The target is a DUF6894 domain-containing protein from Phreatobacter, or possibly one domain of it. Its binding site spans a helix, neighbouring strands and a loop, with hydrophobic side chains flanked by acidic ones.

Target sequence: MASYLFDLDEDGSSLPAEQSLDFPTSQAACSEAVRALSEMMAETLLSNGHSRYLCITVRNGVGAAIFRASLKYDAQTLCSGTRPEPE

Starting minibinder: MAISLLIKLKELLEEAEEGGDKEEIAARALRLSLRMPRAFSRSPENEEDEVIKERYMKIFQRILKILRQ

The binder's second helix lays L30 and L34 against target F6, L21 and M40, while its third helix reaches target Q19 and D22. All structures and effects here are a model's predictions, plausible but never checked by experiment.

Is P to K at position 37 a favourable change? Yes, predicted binding improves greatly. In the binder's second helix, proline only grazes target L15. Lysine packs against it and hydrogen bonds to the backbone of target P16, while binder R38 gains contacts with target M40, E43 and T44. Removing a proline may also steady the helix. This becomes the current lead.

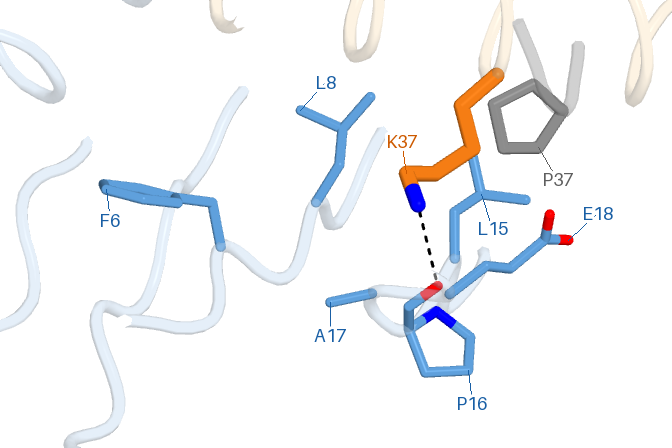
P to K at position 37 near target L15 and P16, with the old side chain gray, the new one orange and target residues blue. Throughout, dashed lines are the polar contacts of just the one model drawn; some don't hold up in repeat predictions, and the text doesn't count them.

Is binding preserved, improved or reduced by A to I at position 26? Reduced, the model predicts. Alanine touches target F23, and isoleucine adds L21 and D22, but binder R68 loses its hydrogen bonds to target S20. The larger side chain may crowd this strand.

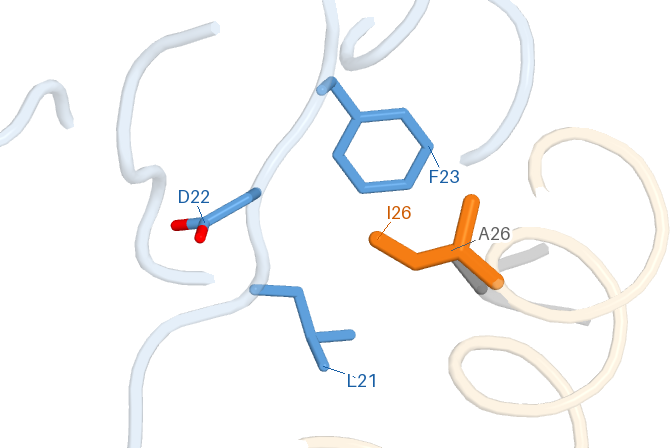
A to I at position 26, beside target L21, D22 and F23.

How does K to W at position 37 look for binding? Poor, with weaker binding expected. Tryptophan rests on target E18, giving up lysine's contacts with L15 and P16. Its rigid ring may be too bulky for this loop.

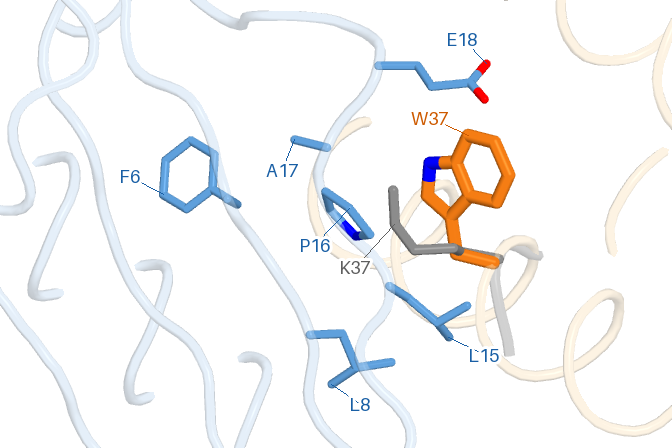
K to W at position 37, near target L15, P16 and E18.

After R to K at position 68, how well does the binder bind? Probably about as well as before. From the third helix, arginine hydrogen bonds to target S20 and forms a salt bridge with D22, whereas lysine just brushes D22. Those bonds seem dispensable, though a new salt bridge from binder R35 to target E39 may compensate. The current lead keeps arginine.

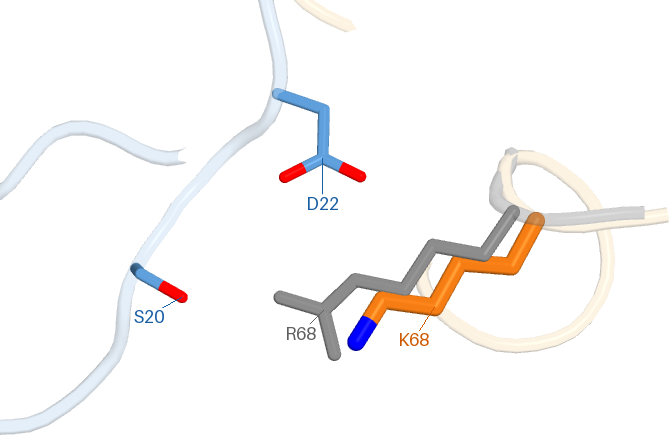
R to K at position 68, beside target S20 and D22.

Do L to I at position 30, L to S at position 34 and K to F at position 37 make a weaker binder? Yes, far weaker in the prediction, with no reliable placement on the target. In the current lead, L30 meets target F6, L21 and E32, L34 meets M40 and I56, and K37 holds the loop. Disturbing the hydrophobic centre is a plausible cause, but the three changes cannot be separated.

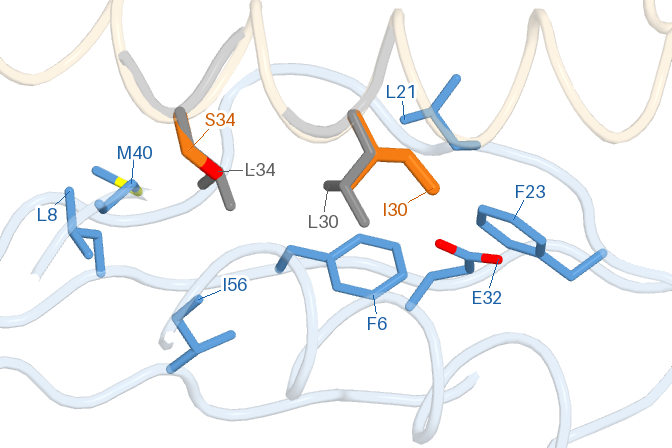
L to I at position 30 and L to S at position 34, overlaid on the earlier design's pose near target F6, L21 and M40.

Do R to H at position 35, K to L at position 37 and R to H at position 42 damage the interface? No, predicted binding holds. The histidines replace salt bridges to target E43 and E10 with hydrogen bonds, so polar contact may be enough there. Leucine trades target L15 and P16 for E18, much as tryptophan does, suggesting that those lost contacts alone do not explain tryptophan's result. The current lead stays.

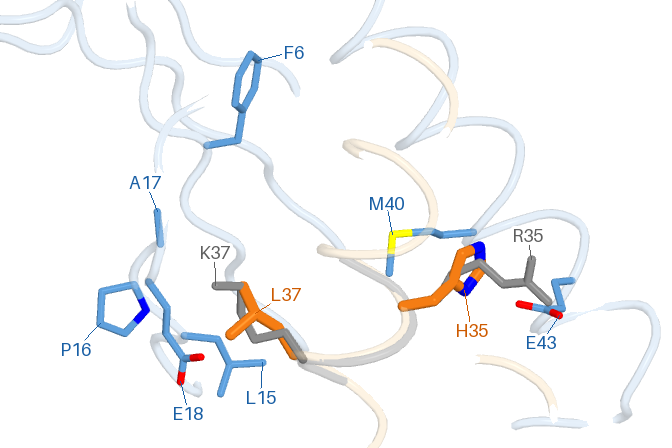
K to L at position 37 and R to H at position 35, near target L15, E18, M40 and E43.

Are A to P at position 26, R to K at position 31 and R to W at position 68 favourable together? No, computed binding falls sharply. Proline still touches target F23 but could distort the helix. Lysine keeps arginine's salt bridge to target E39 and loses the one to E32. Tryptophan gives up the bonds to target S20 and D22. Any of the three could contribute.

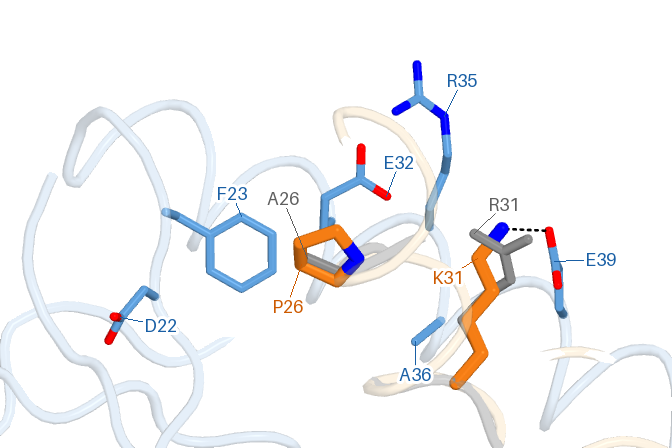
R to K at position 31 and A to P at position 26, near target F23, E32 and E39.

Does R to Y at position 68 preserve, improve or reduce binding? It reduces predicted binding. Tyrosine lies against target L21 and D22 and hydrogen bonds to the D22 backbone, replacing arginine's bonds, while binder A26 loses target F23. Since lysine also drops arginine's bonds without harm, the trouble may be the ring's bulk or the missing positive charge.

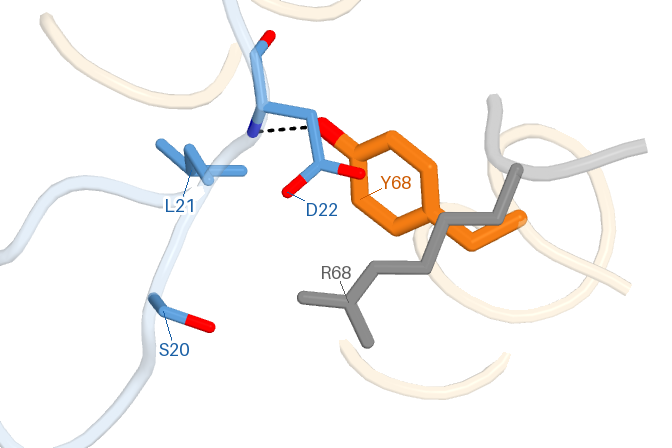
R to Y at position 68, beside target S20, L21 and D22.

How does E to S at position 23 look? Unremarkable, with modelled binding essentially unchanged. In the second helix, glutamate touches target P24, while serine makes no lasting contact. This peripheral contact seems to matter little, and the change is not kept.

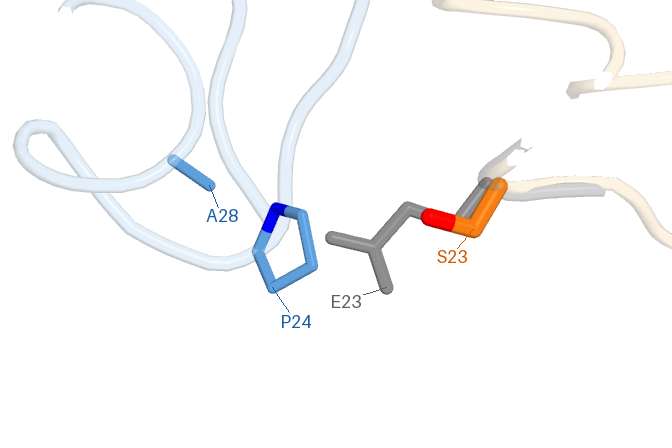
E to S at position 23, near target P24 and A28.

After R to H at position 38, how well does the binder bind? Probably far less well. Arginine forms salt bridges with target E10 and E43, hydrogen bonds to T44 and lies against M40. Histidine retains M40 and a hydrogen bond to E10 but loses E43 and T44. Shorter and mostly uncharged, it apparently cannot span the two acids.

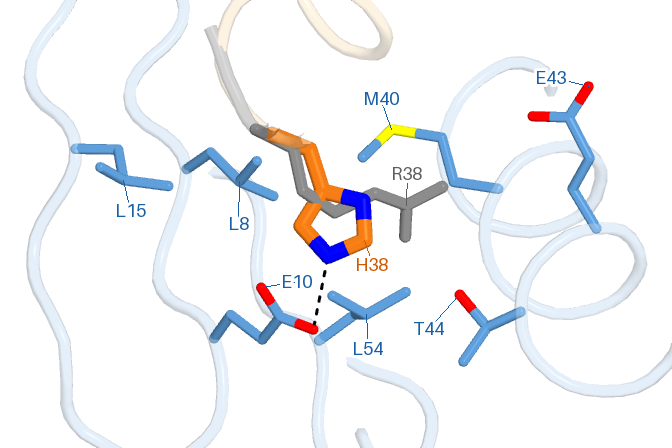
R to H at position 38, among target E10, M40, E43 and T44.

Do A to V at position 27, Y to F at position 56 and M to L at position 57 weaken the binder? No, they make it stronger in the model. Valine meets target E32 as alanine does, with more surface to offer. In the third helix, leucine settles on target E18, where methionine only skims Q19, and neither aromatic at position 56 holds a target contact. Binder K37 exchanges its hydrogen bond to target P16 for packing on A17. Snugger packing may explain the gain, though no single change can be credited. All three join K37 in the current lead.

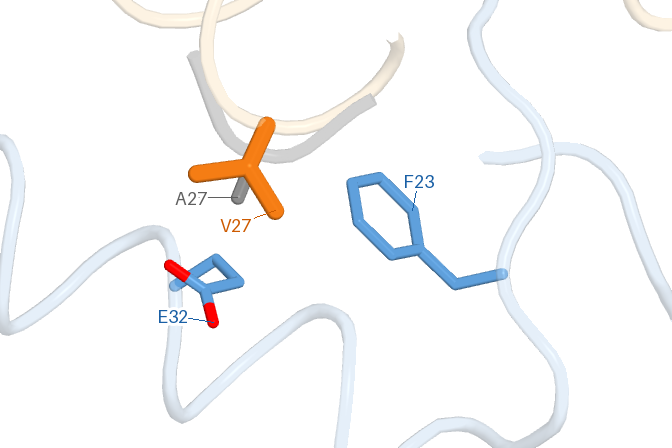
A to V at position 27, near target F23 and E32.

Do L to A at position 30, K to F at position 53 and R to N at position 68 damage the interface? Yes, binding likely suffers badly, and the model finds no convincing way to dock the binder. The changes shrink the leucine on target F6 and L21 and remove the charges paired with target E18 and D22. How the cost divides is unknown.

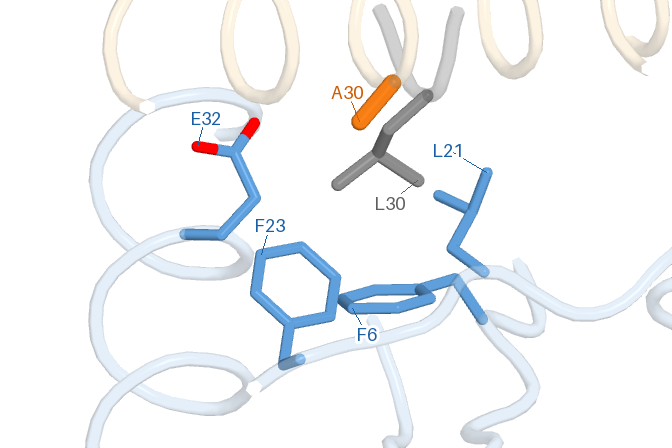
L to A at position 30, near target F6, L21, F23 and E32.

Is L to I at position 34 favourable? No, it is predicted to be very unfavourable. Leucine rests on target M40, but with isoleucine the binder has no dependable position. The two are equally large and similarly hydrophobic, which points to shape: isoleucine branches next to the backbone and may fit the site or the helix poorly.

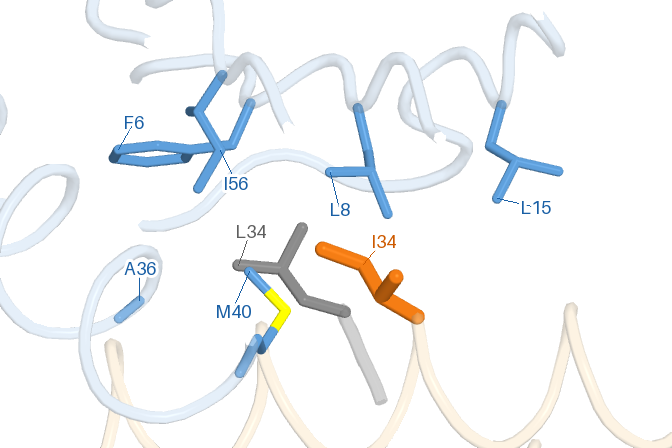
L to I at position 34, near target F6, M40 and I56.

Is binding preserved, improved or reduced by L to A at position 30, L to M at position 57 and K to S at position 58? Greatly reduced, by prediction. Alanine loses target F6 and scarcely reaches L21 and E32. Methionine shifts from target E18 to Q19, and position 58 has no stable contact either way. A gap left by L30 is the likeliest cause, though this trial does not isolate it.

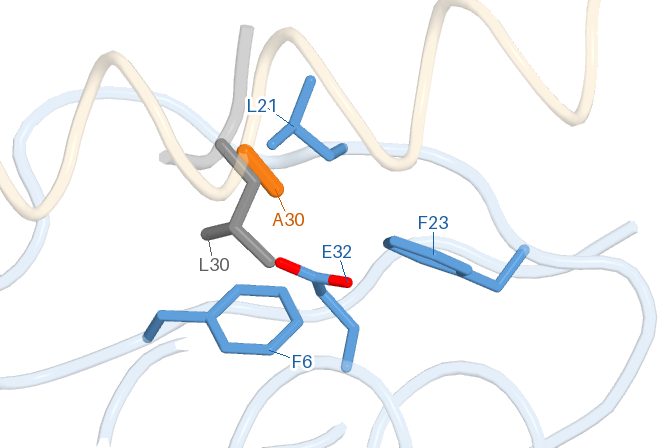
L to A at position 30, beside target F6, L21 and E32.

How do L to F at position 30, S to D at position 41 and L to S at position 57 look? Very poor, with no credible bound arrangement predicted. Phenylalanine may overfill leucine's space by target F6 and L21. Aspartate puts a charge where serine touches target L15, and the new serine shortens the side chain resting on target E18. All three are possible culprits.

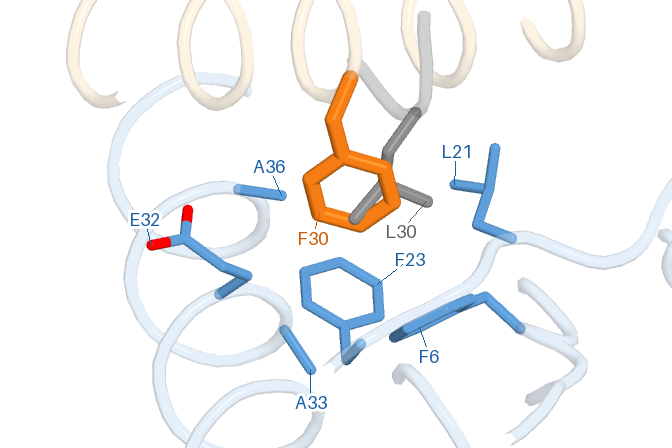
L to F at position 30, near target F6, L21, F23 and E32.

After K to E at position 10, how well does the binder bind? Probably about the same. Neither side chain keeps contact with the target from this spot in the first helix, which may be why reversing the charge matters little. The change is not carried forward.

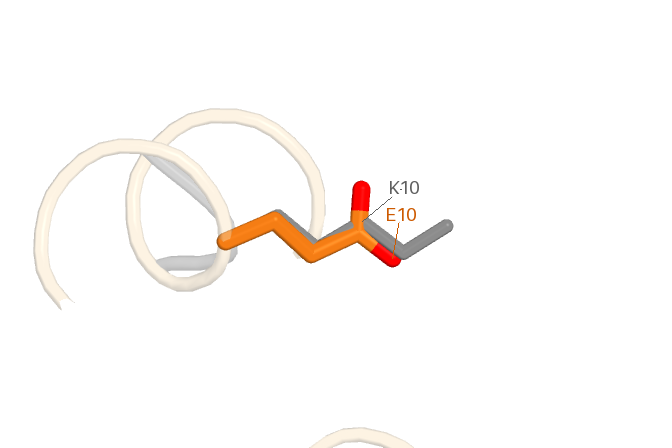
K to E at position 10, with no target residue close enough to draw.

The best design combines K37, V27, F56 and L57. It has a confidently modelled interface and is predicted to bind far better than the starting design.

Final sequence: MAISLLIKLKELLEEAEEGGDKEEIAVRALRLSLRMKRAFSRSPENEEDEVIKERFLKIFQRILKILRQ

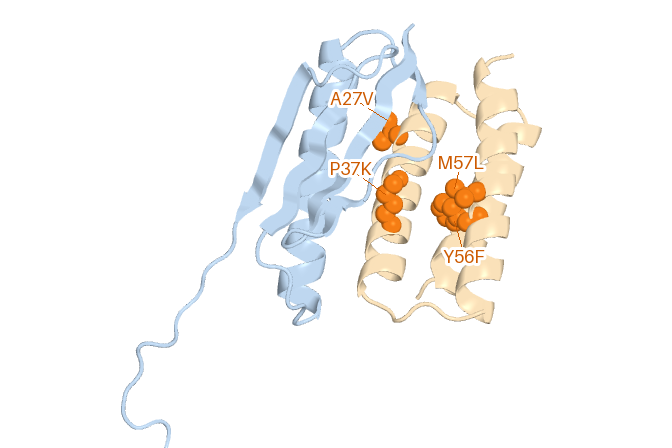
The final complex, with the target pale blue, the binder pale orange and side chains that differ from the start as orange spheres.

For this target, the predictions favor leucines at binder positions 30 and 34, covering target F6, L21 and M40, and arginine at 38, linking target E10 and E43. The evidence is direct for 34 and 38, while position 30 is only ever changed alongside others. Lysine at 37 suits the loop at target L15, and V27, F56 and L57 are favored as a set.

Around that centre, binder R31, K53 and R68 pair with target acids, and F60 and L64 cover target Q19 and L21. There seems to be room for lysine at 68, and for histidines at 35 and 42 together with leucine at 37. The predictions favor keeping position 26 small and avoiding proline or tryptophan at 37, tyrosine at 68, histidine at 38 and even a swap as modest as isoleucine at 34.